# Side-chain chemistry at the interface of a minibinder and an LprI-domain protein

A helical surface that mixes nonpolar and charged residues poses a double problem. A binder must cover the hydrocarbon closely enough to displace water, yet leave each neighbouring charge either solvated or paired. The target here, the lysozyme inhibitor LprI N-terminal domain-containing protein of Methyloceanibacter methanicus, presents such a surface to a 94-residue minibinder of four helices.

Target sequence: MLIVAWLLSLSVLSANADPEDGPDRLEAANKVIKKKSEELRTRCLENPDIYLPSDAPDYLQGELYERFCWCYGVNSARMGMAELIRKGADGVKSVRTADRYAHAKCYQQAVELGKQQ

Starting binder: MTESFAEILKMLLELLRQDPDFFDFFAEDFEDFEDEDDDDEDDEADEELAKQVKQALKAAPNSSPEGVIEALLKIFDKARSNPPPDAEAKEEEE

Co-folded model of the target and the binder:
Amino acid sequence: MLIVAWLLSLSVLSANADPEDGPDRLEAANKVIKKKSEELRTRCLENPDIYLPSDAPDYLQGELYERFCWCYGVNSARMGMAELIRKGADGVKSVRTADRYAHAKCYQQAVELGKQQ
Amino acid sequence: MTESFAEILKMLLELLRQDPDFFDFFAEDFEDFEDEDDDDEDDEADEELAKQVKQALKAAPNSSPEGVIEALLKIFDKARSNPPPDAEAKEEEE
Repeated sequence: MLIVAWLLSLSVLSANADPEDGPDRLEAANKVIKKKSEELRTRCLENPDIYLPSDAPDYLQGELYERFCWCYGVNSARMGMAELIRKGADGVKSVRTADRYAHAKCYQQAVELGKQQ
Repeated sequence: MTESFAEILKMLLELLRQDPDFFDFFAEDFEDFEDEDDDDEDDEADEELAKQVKQALKAAPNSSPEGVIEALLKIFDKARSNPPPDAEAKEEEE
């Protein structure tokens, strides 16, 4: 009763959304963020000259590069959006830091994975 | 009434935490990201974006959660720099 009553109080909408649609709205927001991560992944995949350092190892191509871009797109979008949502206006700086951090960590992991082949 | 944005954030972060597609890589590394000792707030572009975030959050009670997230995504795109276009840091290193 408490959780349902809480959701009903928050959703003062009698027109378009049932009171029990709270999880659906959260899932819709998550889907928008996932779509952004896919856009970043695609941009990474299409632009290796931008996303790979010029001295990247030759093995960073094909499936390893794909994994790097998947890692980057997912983590940059999620970390940056989480900081923006959590901090609001103060999170603007964190968006750029999150993008650089996700790129660096995903690159490091892809390099390390390629070394172990 | 507004769903508190903080409550939406909690639910969203919990959902993202449970998503198996991509938390595998960075679940434990998230802690290192929160260490921010930079106190640099002089960037005029960042201040302009911060104002836009405030306006988007101020409008949140009258907007759908999807609309708020899309507005924040526009700000997100502007706030992130290009990926490091030059990862070799410096060429003048002796």

Every structure and binding outcome described here is computed rather than measured. Each variant adds substitutions to the best binder so far, called the reference, and is compared with it.

## Helices 1 and 4 and the nonpolar surface

If M11Q and L73F are introduced into the binder, binding is predicted to improve. Gln11 lies against target Leu26, as the methionine does. On helix 4, Phe73 keeps the leucine's contacts with target Val32, Lys36 and Met81 and also reaches Ile33 and Ala77. The larger ring plausibly fills this space better, although the binder also shifts and neither substitution is tested alone. Both enter the reference.

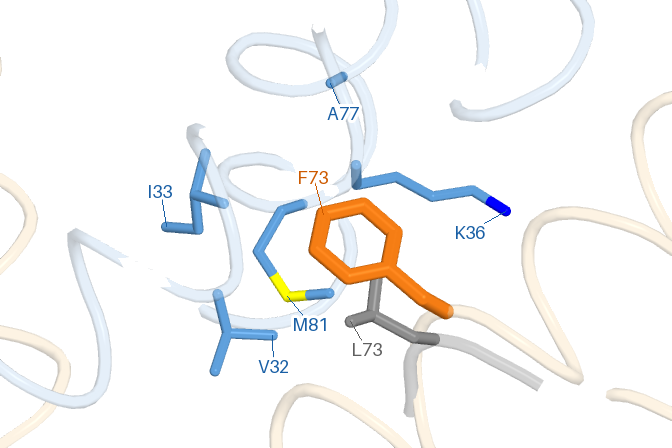
L73F, with the old side chain in gray, the new one in orange, and target Val32, Ile33, Lys36, Ala77 and Met81 in blue. Each close-up shows one of several predicted models, with close polar atoms joined by dashes; the discussion ignores those that don't recur across predictions.

For F23Y, L72M and F76L, the computed effect on binding is strongly unfavorable, and no reliable complex emerges. In the reference, binder Phe23 has no stable contact, Leu72 touches target Met81, and Phe76 lies among target Leu40, Ser76, Ala77, Gly80 and Val95. Small residues such as glycine and alanine leave room for a ring, which leucine may fill poorly. The reference stands.

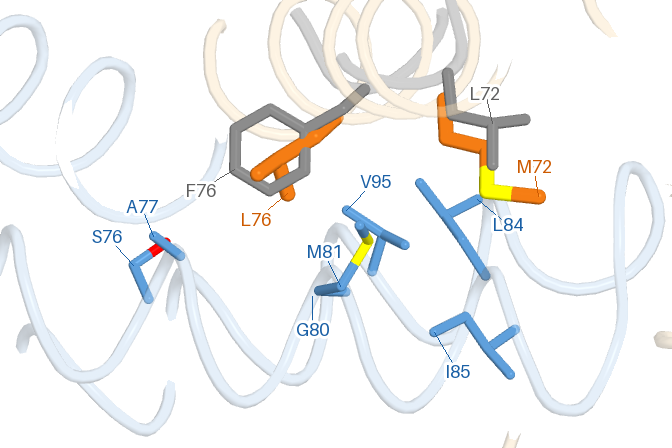
F76L and L72M beside target Ala77, Gly80, Met81, Leu84 and Val95.

Introducing L9K, D19N, L49F and P85V greatly decreases predicted affinity and leaves the binder's placement uncertain. In the reference, Asp19 and Pro85 of the binder make little or no contact, whereas Leu9 covers target Ile85 and Leu49 covers target Val92. A charge at the first nonpolar contact, or extra bulk at the second, could explain the loss. None is kept.

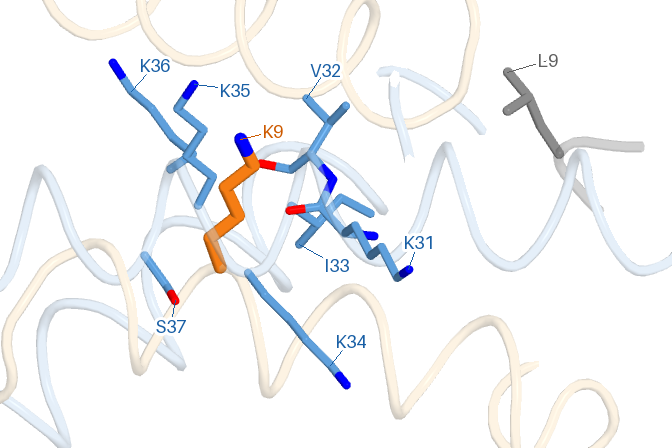
L9K, with the variant laid onto the earlier pose, and target residues Lys31 through Ser37.

The variant carrying L12A, E66D, L72D and E88Y is expected to lose much of its affinity, and without a dependable pose it is discarded. Binder Leu12 spans target Leu26, Ala29, Asn30 and Ile33, more than alanine could cover, while L72D would set a carboxylate against target Met81. Either seems costlier than shortening binder Glu66, beside target Val32, or replacing the unengaged binder Glu88.

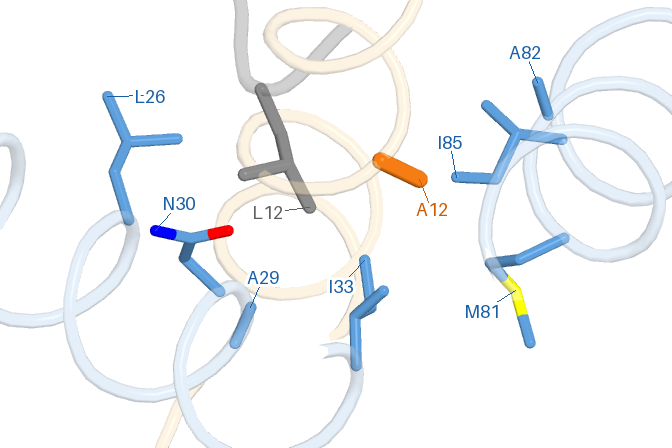
L12A, with the variant laid onto the earlier pose, near target Leu26, Ala29, Asn30 and Ile33.

## Helices 2 and 3 and their flanking loops

Within the binder, the combination of D29Q, D38E, A50K and D86L increases modelled affinity. Position 29 trades a salt bridge with target Lys105 for packing and a hydrogen bond with target Tyr101. Glu38 meets target Lys93, Lys50 extends from target Ala89 to Val92, and Leu86 finds target His103. Longer side chains and less negative charge may both help, and all four substitutions are carried forward.

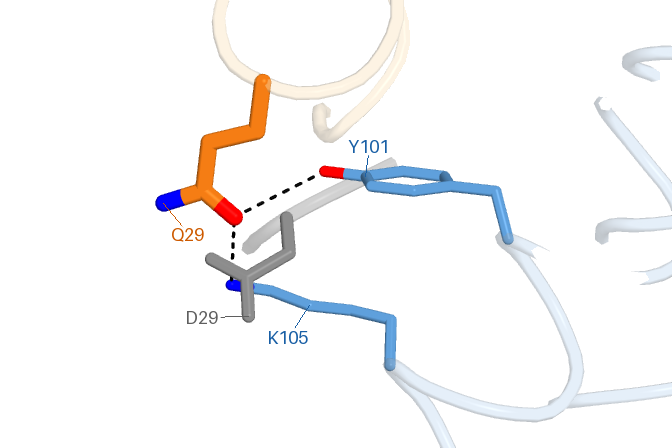
D29Q, with the old binder laid onto the new pose, beside target Tyr101 and Lys105.

With E34V and K54A, predicted engagement of the target stays about the same. Val34 still touches target Thr97 but gives up a salt bridge to Lys87 and a hydrogen bond to Ser94, and Ala54 no longer reaches target Ala89. Relief of repulsion between binder Glu34 and target Glu83 may offset these losses. The reference is unchanged.

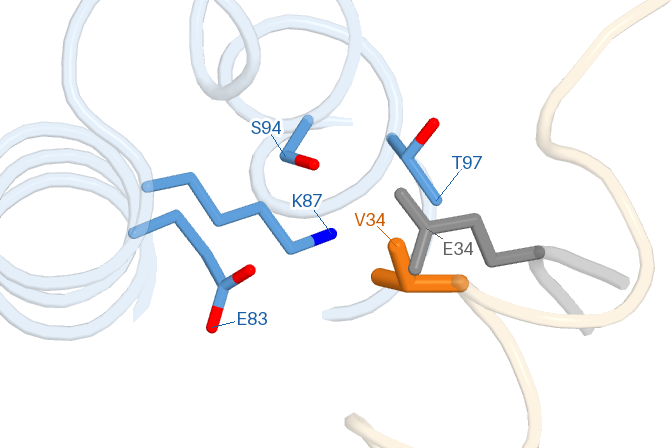
E34V among target Glu83, Lys87, Ser94 and Thr97.

If F25Y, D40E, E66K and P83N are introduced, binding is expected to improve. Tyr25 gives up much of the phenylalanine's packing but stays on target Lys105 and hydrogen-bonds to Gln109, an interaction suited to its added hydroxyl. Lys66 covers target Val32 as well as Ala28, Asn83 gains target Arg96, and Glu40 remains peripheral. Their contributions cannot be separated, and the whole variant becomes the reference.

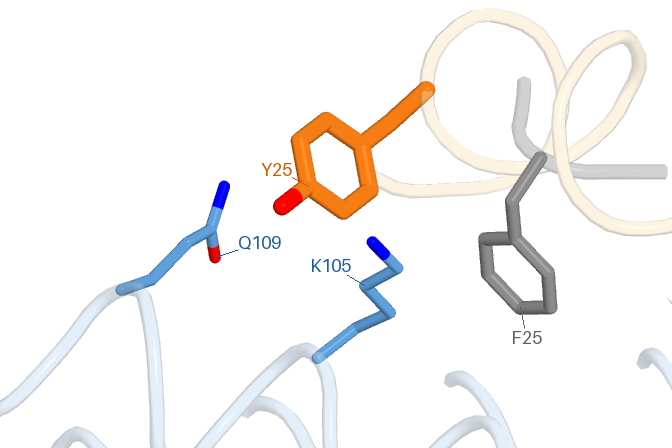
F25Y, with the old binder laid onto the new pose, beside target Lys105 and Gln109.

## The contact faces of helices 3 and 4

The predicted effect of Q29N, D37S, K66I and F73T on binding is unfavorable. Thr73 loses the ring's contacts with target Ile33 and Lys36, and Asn29, one methylene shorter than glutamine, loses hydrogen bonds to target Tyr101 and Lys105. Ile66 leaves target Val32, and the binder shifts. A new hydrogen bond from Ser37 to target Ser94 apparently cannot compensate, and the variant is set aside.

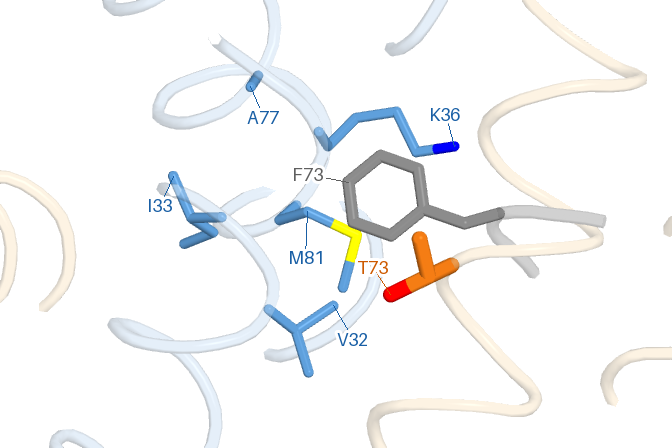
F73T against target Val32, Ile33, Lys36, Ala77 and Met81.

Introducing L16M, R17K, V53A and R80Q sharply decreases computed affinity and yields no trustworthy pose. In the reference, binder Arg80 forms a salt bridge with target Asp99 and a hydrogen bond with Tyr72, and neutral glutamine cannot supply the ion pair. Binder Arg17 has no lasting contact, but packing may also suffer where Leu16 meets target Ile33, Arg78, Met81 and Ala82, or where Val53 covers target Gly88 and Ala89. None is retained.

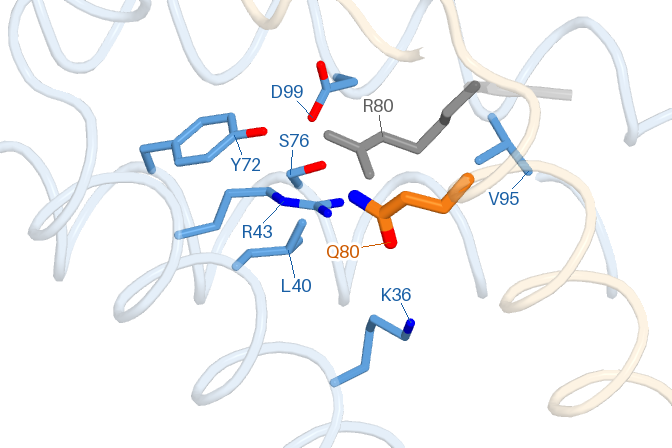
R80Q near target Leu40, Arg43, Tyr72, Val95 and Asp99.

The variant with E34V, L49A, A59N and K90A is predicted to lose a great deal of affinity and is dropped. Val34 forfeits salt bridges to target Arg86 and Lys87, and Ala49 still touches target Val92 with a smaller side chain. Binder positions 59 and 90 have little or no contact either way. Because E34V appears tolerated in an earlier background, L49A is a reasonable suspect, but the contacts do not fully explain so large a loss.

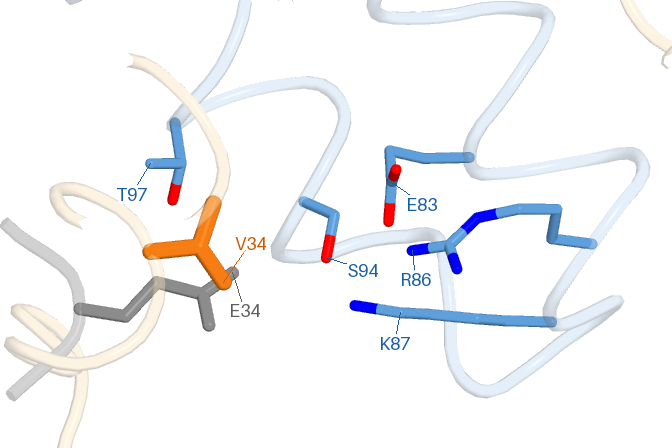
E34V among target Glu83, Arg86, Lys87, Ser94 and Thr97.

Within the binder, I8S, F73L and A79V together decrease predicted affinity. Ser8 gains a hydrogen bond to target Arg25, while position 79 exchanges a backbone hydrogen bond to target Arg96 for packing. Leu73 no longer reaches target Ile33. The same loss accompanies threonine here, which suggests that the ring's reach matters. The reference keeps all three of its residues.

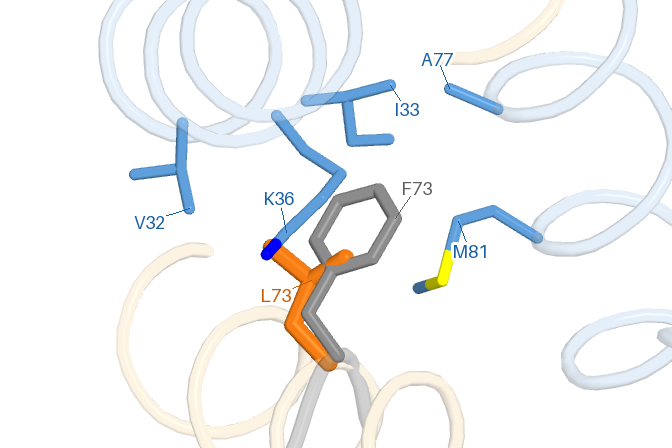
F73L against target Val32, Ile33, Lys36, Ala77 and Met81.

With L9I, F30V, E70L and F73P, modelled engagement falls steeply and no convincing complex forms. Proline removes the ring at position 73 and, lacking an amide hydrogen, probably distorts helix 4. Valine is also unlikely to match binder Phe30, which spans target Met79, Glu83, Thr97, Ala98 and Tyr101. Any effects of L9I near target Ile85 or E70L near target Val32 are obscured, and the variant is rejected.

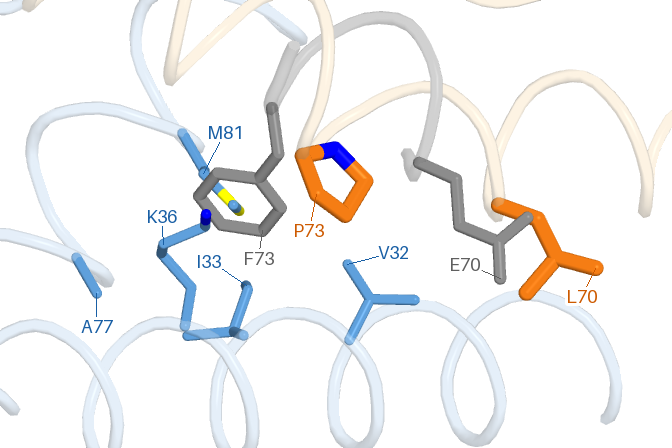
F73P and E70L beside target Val32, Ile33, Lys36, Ala77 and Met81.

If K66F, E70W and R80W are introduced, binding is predicted to weaken severely, again without a reliable pose. Three charged residues of helix 4 become aromatic. Binder Lys66 and Glu70 already touch target Val32, so rings may crowd that surface, and Trp80, like glutamine, cannot form a salt bridge with target Asp99. The reference stands.

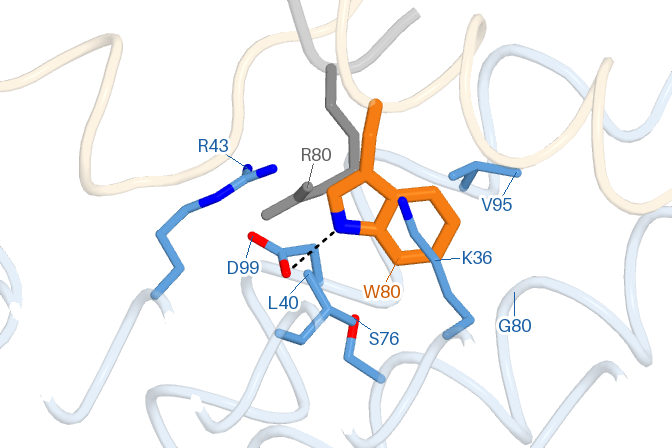
R80W near target Leu40, Arg43, Val95 and Asp99.

## The loops, the tail and the surface around target Arg96

For P20S, F26D and E92I, the computed effect on binding is favorable. Neither Ser20 nor Asp26 holds a contact, and the replaced Phe26 only grazes target Tyr101. In the tail, Ile92 newly rests on target Tyr101, Ala104 and Lys105. The binder also shifts, bringing its Phe23 onto target Ala102 and Lys105, so the gain may be partly indirect. All three substitutions are adopted.

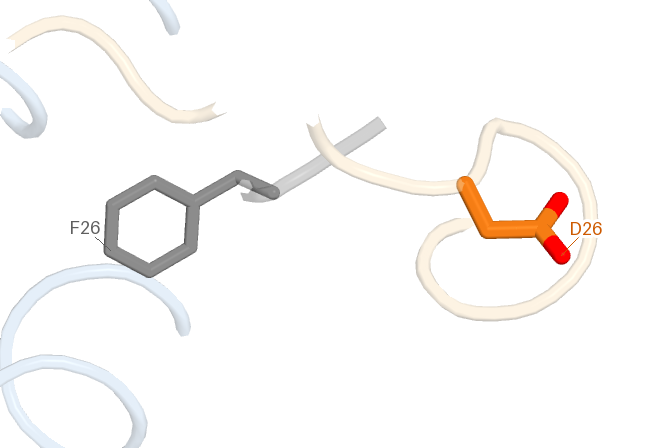
F26D, with the old binder laid onto the new pose and no target residue close enough to be drawn.

Introducing F76M, A79I and A87I decreases predicted affinity. Met76 reaches target Leu84 but leaves Leu40 and Ala77, suggesting, as the leucine variant does, that an aliphatic chain replaces this ring poorly. Both isoleucines gain packing, yet position 79 loses its backbone hydrogen bond to target Arg96, and position 87 loses those to target Ile50 and Ser54. None is carried forward.

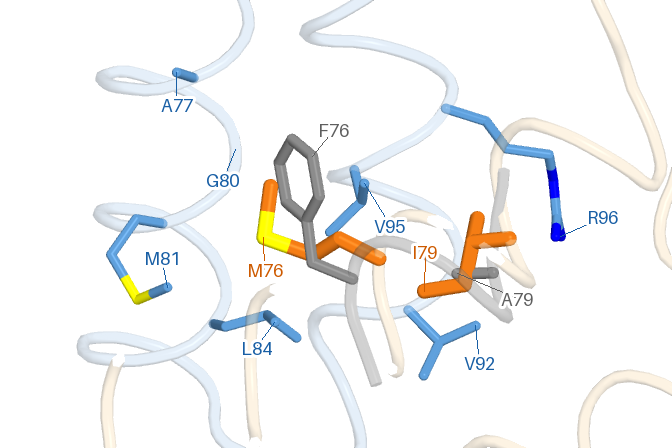
F76M and A79I near target Ala77, Gly80, Met81, Leu84, Val95 and Arg96.

The variant bearing F5T, D21L, D37G and D46W is expected to gain affinity. On helix 3, Trp46 replaces a salt bridge to target Arg96 with packing across Val92, Lys93 and Arg96, whose aliphatic portions plausibly suit a broad indole. Leu21 stays on target Val74 but loses a backbone hydrogen bond to Asn75, Thr5 brushes target Arg25, and Gly37 gives up contacts with target Thr97 and Arg100. Trp46 is a likely contributor, though it is not tested alone, and all four are kept.

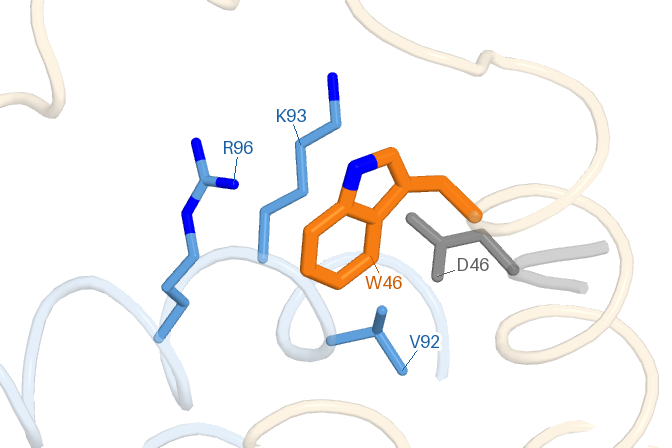
D46W against target Val92, Lys93 and Arg96.

## The whole interface

This last variant is the best overall, with a confidently modelled interface and far better predicted binding than the starting design.

Final binder: MTESTAEILKQLLELLRQDSLFFDYDAEQFEDFEDEGEDEEDDEAWEELKKQVKQALKAAPNSSPKGVIEALFKIFDKARSNNPPLAEAKEIEE

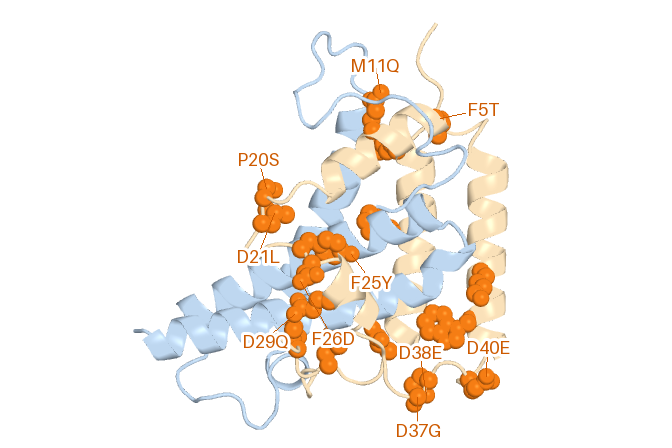
The final complex, with the target in pale blue, the binder in pale orange and side chains that differ from the start as orange spheres.

Because substitutions always come in groups, preferences at single positions remain inferences. The predictions favor a helix 4 with Phe73 against target Val32, Ile33 and Met81, Phe76 over target Ala77 and Gly80, and Arg80 paired with target Asp99. Binder Leu12, Leu16, Phe23, Phe30, Leu49 and Val53 extend the nonpolar contact. Around them, the favored designs place Gln29 within hydrogen-bonding reach of target Tyr101, and carry sizeable hydrophobic side chains at positions 46, 86 and 92, against target Arg96, His103 and Lys105 respectively.

The predictions disfavor variants that shrink either phenylalanine of helix 4, remove the charge at position 80, put proline in that helix, or truncate or charge the packing leucines. Added hydrophobic bulk appears most useful where it reaches uncovered surface, and least useful where it crowds the contact face of helix 4.